# Fitting a helical minibinder to PemK

How do we cover a protein surface where greasy side chains lie among polar groups? Burying the former is generally favorable, but each hydrogen-bonding group taken away from water needs a new partner. Our target, the mRNA interferase PemK from Streptosporangiales, poses this problem to a 71-residue minibinder. None of these binders has been made or tested; structures and outcomes alike are computed.

Here is the target: MIAAIRRGSVFLVNDTVLTLPPNDGRQYHQQRHVVVMSGNLRNSDPNWPTVLVVPTSTQGKLATAYCVKLDKGVGNLPKSCWARATMPQPILKEDLRDRAGDLPLPYVDLIVNGMLNYMGLLD

Here is the starting binder: MLRRLEEILSSNPELAERFQDQFSWIFESLDEAAESIEADDEESRAHKEEIEENFDSFLDSLEKVRDRLNQ

Predicted structure:
Amino acid sequence: MIAAIRRGSVFLVNDTVLTLPPNDGRQYHQQRHVVVMSGNLRNSDPNWPTVLVVPTSTQGKLATAYCVKLDKGVGNLPKSCWARATMPQPILKEDLRDRAGDLPLPYVDLIVNGMLNYMGLLD
Amino acid sequence: MLRRLEEILSSNPELAERFQDQFSWIFESLDEAAESIEADDEESRAHKEEIEENFDSFLDSLEKVRDRLNQ
């Protein structure tokens, strides 16, 4: 692994490593960006093969209240998208592809709050 | 849902250990959220179903990880 993995790091992955709910069925060979949300203790451990990620989508602008809008350029993203904070998923570090950049901390905090709020941990 | 988790983890003891460290808090939080929703009206029922669907998606991804590590 030559790319740094930190909470808030943005990577490209193949859709096949994720399980996404159906939205229109056109996920053939598609890649998307994900945001690493796992803690840095294990993100930085070269002997630990897994991370927790939150997928992004450029579709579904009518996203739920828990999604976080990431404008183009945030985290070096090439297009505006939505972080789907309701859908954290485990994947392998080796499936993380082209590193785009890192989200500013306020965006990481918004995604954390979306995850916790969705699960009722902020009530 | 715990039964499916147990089936996934029993086939890879190292993954079970990693799951406990890195992922168990999310699994437990989603399970607790789904159980606490009374589903008394259409909105709360839809929310409970959404949590359950996303939980199933989490387990699907975890199963893919298990299969890859077992190779």

The binder's second helix, including positions 18 to 33, runs from the target's Trp48 loop to its Met119. The third, including positions 47 to 69, crosses target Tyr118, Thr19 and Pro90. Every change is in the binder, and each variant is compared with the template, the best design so far.

## 1. Position 22

When p.Gln22Thr is introduced, the predicted complex is much weaker. Binder Gln22 hydrogen-bonds to target Trp48 and Thr50, including the latter's backbone. With threonine, no reliable binding arrangement emerges, perhaps because the shorter side chain cannot reach those partners.

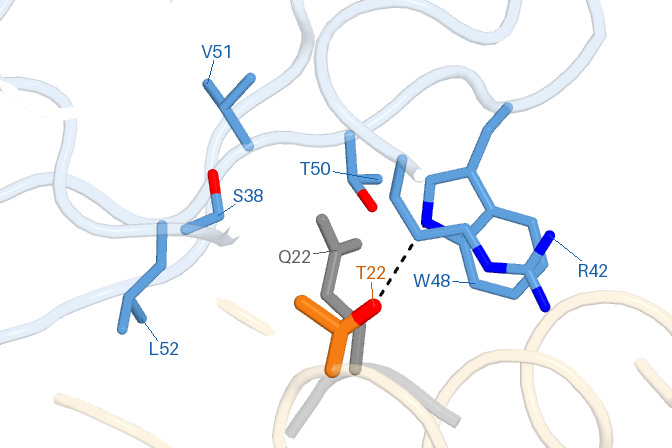
Here p.Gln22Thr appears near target Trp48 and Thr50, with the old side chain gray, the new one orange and target residues blue. These views use one predicted model apiece and draw its polar contacts as dashes; the description keeps to bonds found in a majority of the models.

## 2. Positions 23 and 54

Scoring p.Phe23Trp with p.Asn54Leu predicts far poorer binding. Binder Phe23 nestles against target Thr50, Val51, Leu52 and Pro90, while binder Asn54 hydrogen-bonds to the target's Tyr118 and Thr86 backbone. The variant cannot be placed confidently. Tryptophan may be too large, and leucine cannot supply those bonds.

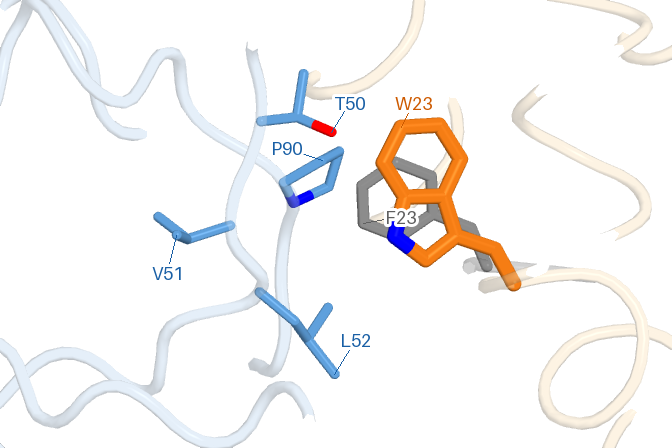
We see p.Phe23Trp beside target Thr50, Val51, Leu52 and Pro90.

## 3. Positions 18, 22 and 54

We modify the binder through p.Arg18Phe, p.Gln22Tyr and p.Asn54Ile, and its predicted affinity falls sharply. The original residues hydrogen-bond to target Asn47, Trp48, Thr50, Thr86 and Tyr118. Disturbing polar contacts on both helices may explain why the complex becomes uncertain, but we cannot single out one change.

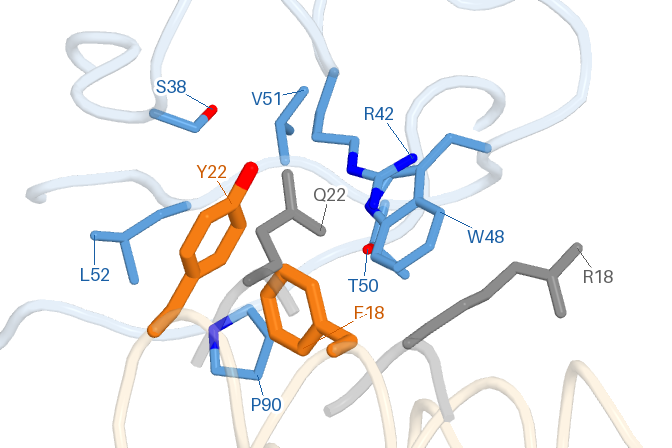
The changes p.Gln22Tyr and p.Arg18Phe are shown with target Arg42, Trp48 and Thr50.

## 4. Positions 47, 61 and 65

The computed verdict on p.His47Tyr, p.Ser61Met and p.Val65Tyr: greatly worsened binding. Binder His47 rests on target Tyr118, binder Ser61 hydrogen-bonds to target Thr19 and Gln89, and binder Val65 meets target Ile91 and Leu92. Every replacement is bulkier, which suggests crowding, though we have no dependable structure to check.

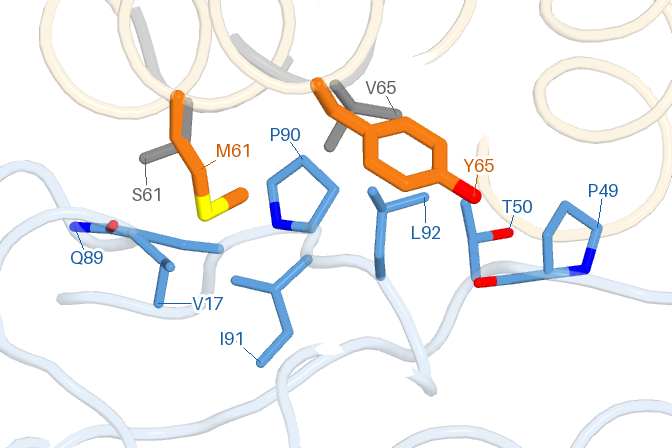
Overlaid on the template's pose, p.Ser61Met and p.Val65Tyr appear with target Gln89, Pro90, Ile91 and Leu92.

## 5. Positions 30, 57 and 64

Looking at p.Leu30Gln, p.Ser57Ala and p.Lys64Glu, we get a roughly neutral prediction. Binder position 30 keeps target Met119 but loses Tyr118, and alanine still touches target Thr19. Glutamate gives up lysine's hydrogen bonds to the target's Thr19 and its Thr16 and Leu18 backbone. The contacts do not explain why this costs so little. We keep the starting template.

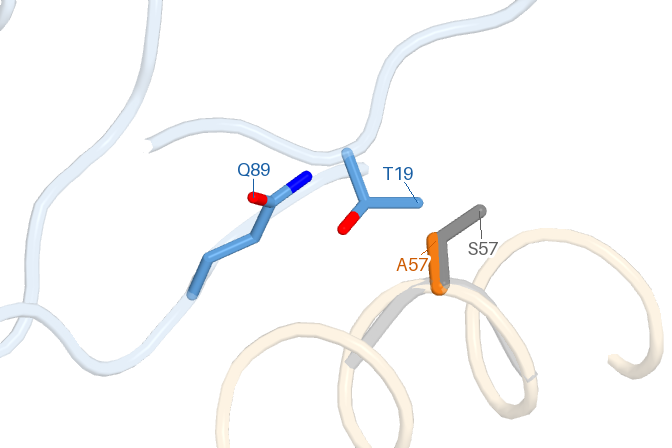
This view shows p.Ser57Ala with target Thr19 and Gln89.

## 6. Position 64

For the binder carrying p.Lys64Tyr, predicted association is disfavored relative to the template. Tyrosine trades those same hydrogen bonds for packing against target Val17. Since the glutamate variant also loses them, either its companion changes compensate or the bulky ring carries a cost of its own.

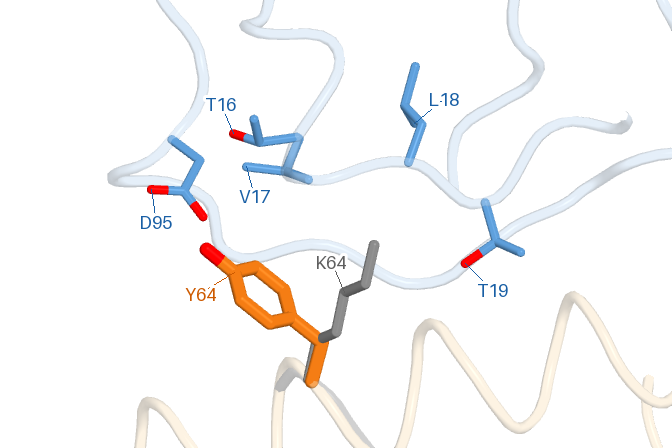
We see p.Lys64Tyr beside target Thr16, Val17, Leu18 and Thr19.

## 7. Positions 18 and 30

When p.Arg18Ile and p.Leu30Met are introduced, the modelled complex is tighter. Isoleucine loses arginine's hydrogen bond to the target's Asn47 backbone, but keeps the packing against target Trp48 and Pro49 and adds Thr50. Methionine stays on target Met119 while leaving Tyr118. A compact hydrophobic group plausibly suits the tryptophan and proline rings, although either change could be responsible. This variant becomes the template.

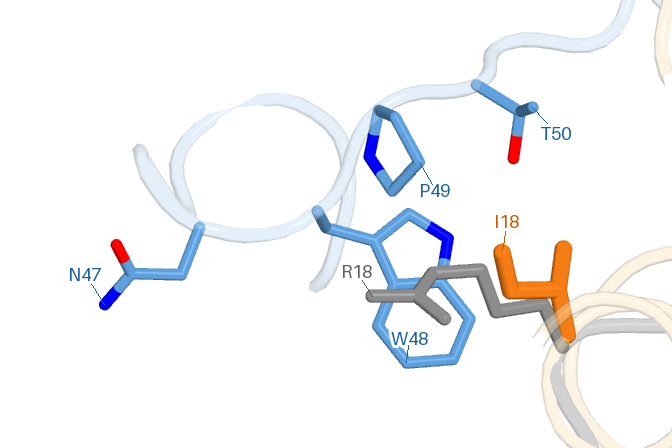
The change p.Arg18Ile is shown with target Asn47, Trp48, Pro49 and Thr50.

## 8. Positions 23, 50 and 58

Scoring p.Phe23Ala, p.Glu50Pro and p.Phe58Arg predicts much poorer binding. Both binder phenylalanines touch target Pro90, and binder Glu50 uses its backbone to hydrogen-bond with target Tyr118. No convincing complex results, and each change is suspect: alanine removes packing surface, proline strains a helix, and arginine brings charge to a nonpolar patch.

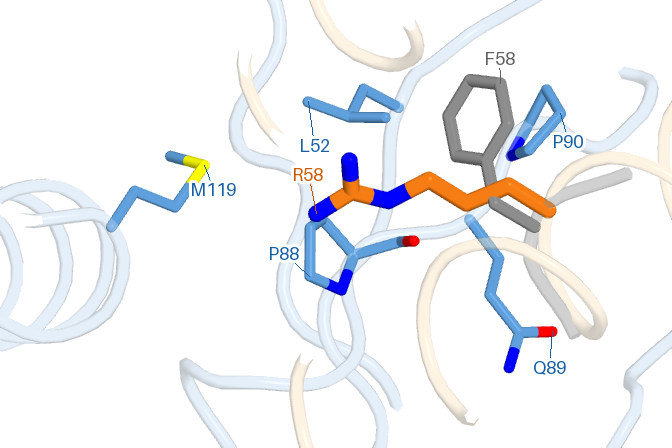
Overlaid on the template's pose, p.Phe58Arg appears with target Leu52, Pro88 and Pro90.

## 9. Positions 30 and 62

Through p.Met30Val and p.Leu62His, the binder's expected affinity drops steeply. The old side chains contact target Met119 and Pro90, respectively, and the variant's placement is uncertain. Valine is shorter and less comfortable in a helix, while histidine may be too polar for this surface.

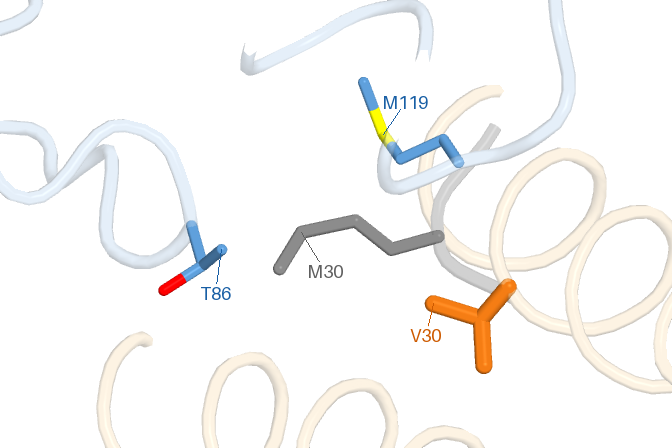
Laid onto the template's pose, p.Met30Val is shown with target Thr86 and Met119.

## 10. Position 51

The computed verdict on p.Ile51Leu: binding is about steady. Both isomers lean on target Tyr118 and hydrogen-bond to it through their backbone, so the branching seems to matter little. The template stays.

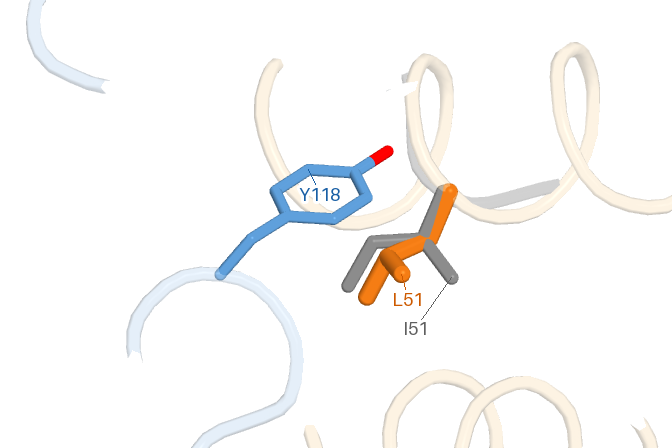
This view shows p.Ile51Leu beside target Tyr118.

## 11. Positions 50, 57 and 61

Looking at p.Glu50Lys, p.Ser57Pro and p.Ser61Asp, we get a strongly unfavorable prediction. Binder Glu50 meets target Tyr118, and both serines contact target Thr19. Lacking a trustworthy new structure, we can only infer that proline distorts the third helix, or that the altered charges fit poorly.

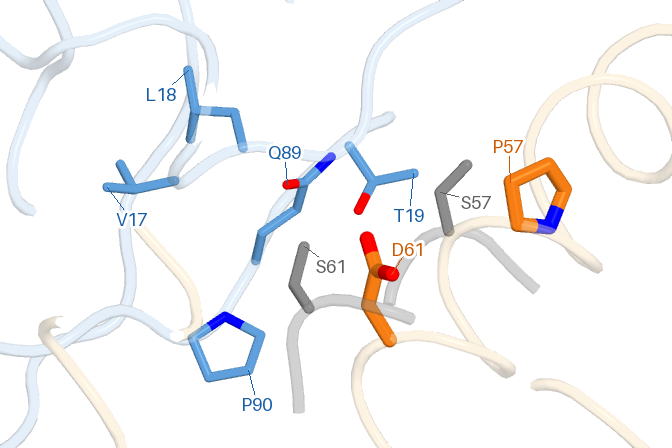
Overlaid on the template's pose, p.Ser61Asp and p.Ser57Pro appear with target Thr19, Gln89 and Pro90.

## 12. Position 57

For the binder carrying p.Ser57Tyr, predicted association is on par with the template, which we retain. The ring keeps serine's contact with target Thr19 and also reaches target Pro21 and Met87. Touching more of the surface need not bring a benefit.

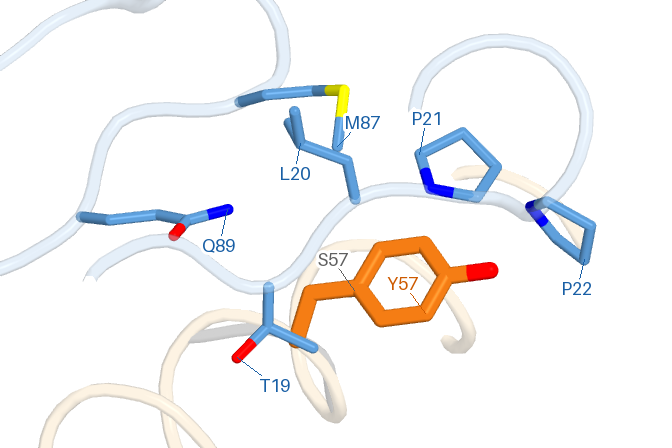
We see p.Ser57Tyr with target Thr19, Pro21 and Met87.

## 13. Positions 47, 51 and 60

When p.His47Lys, p.Ile51Leu and p.Asp60Thr are introduced, the predicted complex is tighter. In the template, binder His47 lies against target Tyr66 and Tyr118 and bonds to the latter's backbone; lysine instead hydrogen-bonds to Tyr66. Leucine maintains contact with target Tyr118, threonine with target Thr19, and binder Glu53 now reaches target Pro21. Because leucine alone is neutral, the gain probably involves the other changes or the combination. All three enter the template.

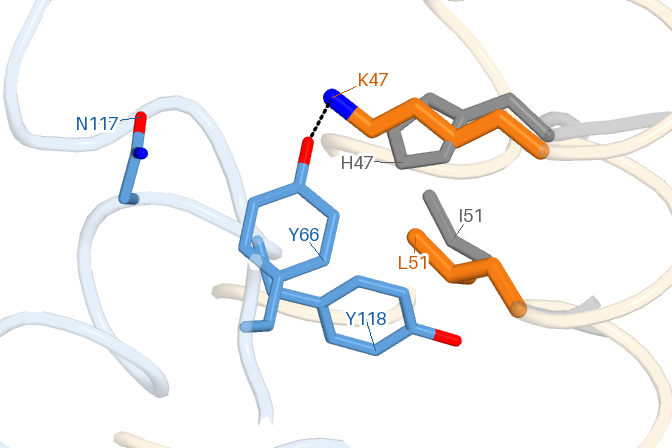
The changes p.His47Lys and p.Ile51Leu are shown with target Tyr66, Asn117 and Tyr118.

## 14. Position 29

Scoring p.Ser29Gly predicts better binding. Serine sits against target Met119, whereas glycine only grazes it and target Leu121. Meanwhile, binder Trp25 regains a contact with that methionine. Removing a side chain may let neighbors settle, though glycine usually destabilizes helices and some hydrogen bonding is lost elsewhere, so the explanation is tentative. We carry this change forward.

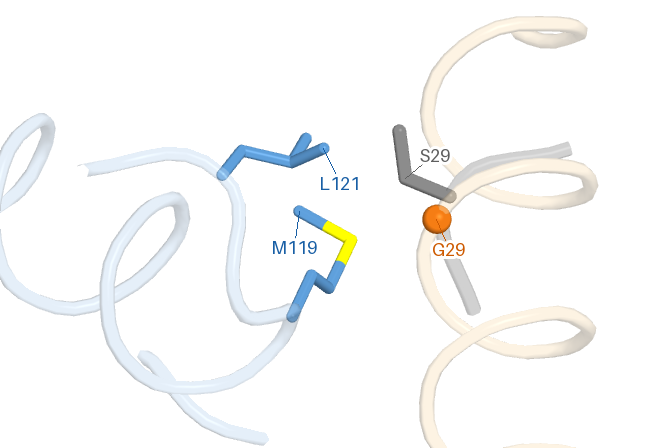
This view shows p.Ser29Gly with target Met119 and Leu121.

## 15. Positions 14, 18 and 51

We modify the binder through p.Glu14Arg, p.Ile18Asn and p.Leu51Asp, and its computed affinity falls a long way. Binder position 14 goes from brushing target Pro49 to having no lasting contact. Asparagine gains a hydrogen bond to target Trp48 but abandons Pro49 and Thr50, while aspartate touches and bonds to target Tyr118. These polar groups may not repay the cost of leaving water.

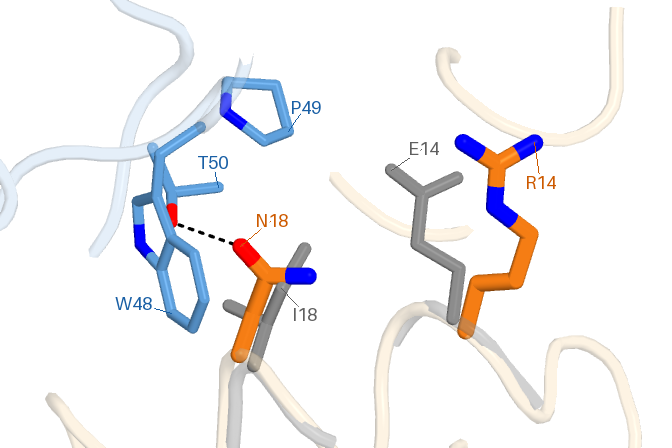
We see p.Ile18Asn and p.Glu14Arg with target Trp48, Pro49 and Thr50.

## 16. Positions 33, 57 and 65

The predicted verdict on p.Ala33Arg, p.Ser57Leu and p.Val65Trp: much worse binding. The original small residues touch target Met119, Thr19 and the Pro90–Ile91 pair, respectively, and the variant finds no well-defined fit. Since binder position 57 tolerates tyrosine, crowding at 33 or 65 seems likelier.

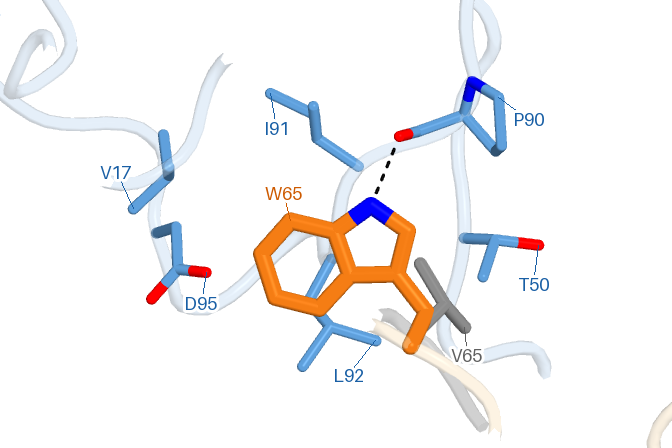
The change p.Val65Trp appears with target Pro90, Ile91 and Leu92.

## 17. Positions 18 and 57

Looking at p.Ile18Arg and p.Ser57Asp, we find the computed verdict highly unfavorable. Arginine recovers its bond to the target's Asn47 backbone but loses target Thr50, while aspartate still touches target Thr19. This fits a preference for isoleucine at binder position 18, although aspartate's charge may also contribute.

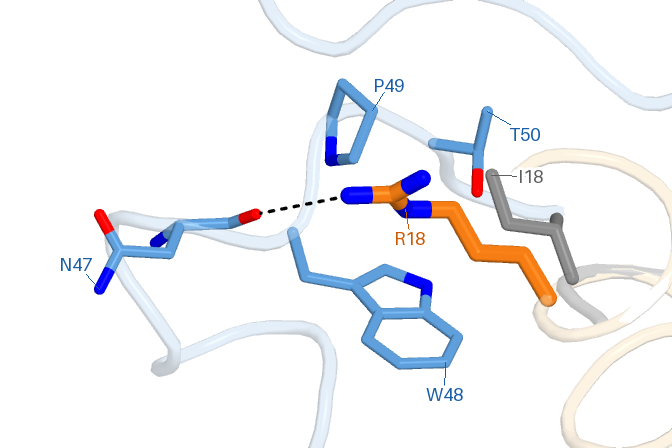
This view shows p.Ile18Arg with target Asn47, Trp48, Pro49 and Thr50.

## 18. Positions 22, 23 and 58

For the binder carrying p.Gln22Leu, p.Phe23Leu and p.Phe58Tyr, predicted association is strongly disfavored. The changes remove the amide bonded to target Trp48 and Thr50, shrink the group against target Leu52, and add a hydroxyl near target Pro90. With the new geometry unresolved, any of these could be responsible.

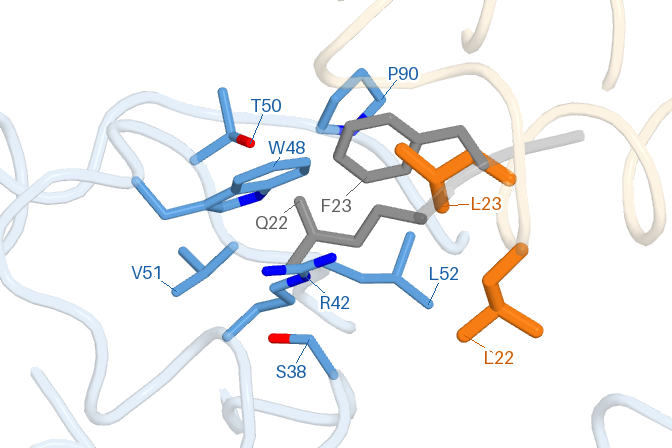
Overlaid on the template's pose, p.Gln22Leu and p.Phe23Leu appear with target Trp48, Thr50, Leu52 and Pro90.

## What PemK asks of a binder

The best design overall is variant 14, which carries p.Arg18Ile, p.Ser29Gly, p.Leu30Met, p.His47Lys, p.Ile51Leu and p.Asp60Thr. Its interface is confidently modelled, and its predicted binding is far better than the starting binder's.

Its sequence is: MLRRLEEILSSNPELAEIFQDQFSWIFEGMDEAAESIEADDEESRAKKEELEENFDSFLTSLEKVRDRLNQ

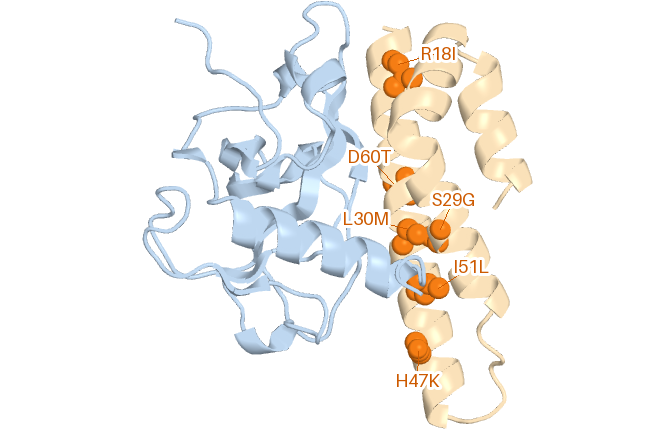
The final complex shows the target in pale blue and the binder in pale orange, with side chains that differ from the start as orange spheres.

The predictions favor keeping a hydrophobic center, with binder Phe23, Phe58 and Leu62 around target Pro90. Beside it they favor glutamine at binder position 22, where a lone switch to threonine is very costly. Binder Asn54, Ser61 and Lys64 supply further hydrogen bonds. Salt bridges join binder Asp21 to target Arg42, and binder Arg68 to target Glu94 and Asp95, though no variant probes them.

Toward the binder's edges, the predictions favor glycine at 29 and, on evidence from combined changes, isoleucine at 18, methionine at 30, lysine at 47 and threonine at 60. Position 51 accepts either leucine or isoleucine. With the same caution about combinations, they argue against bulky residues at 33, 61 and 65, proline within the third helix, and charged or polar groups in the hydrophobic center.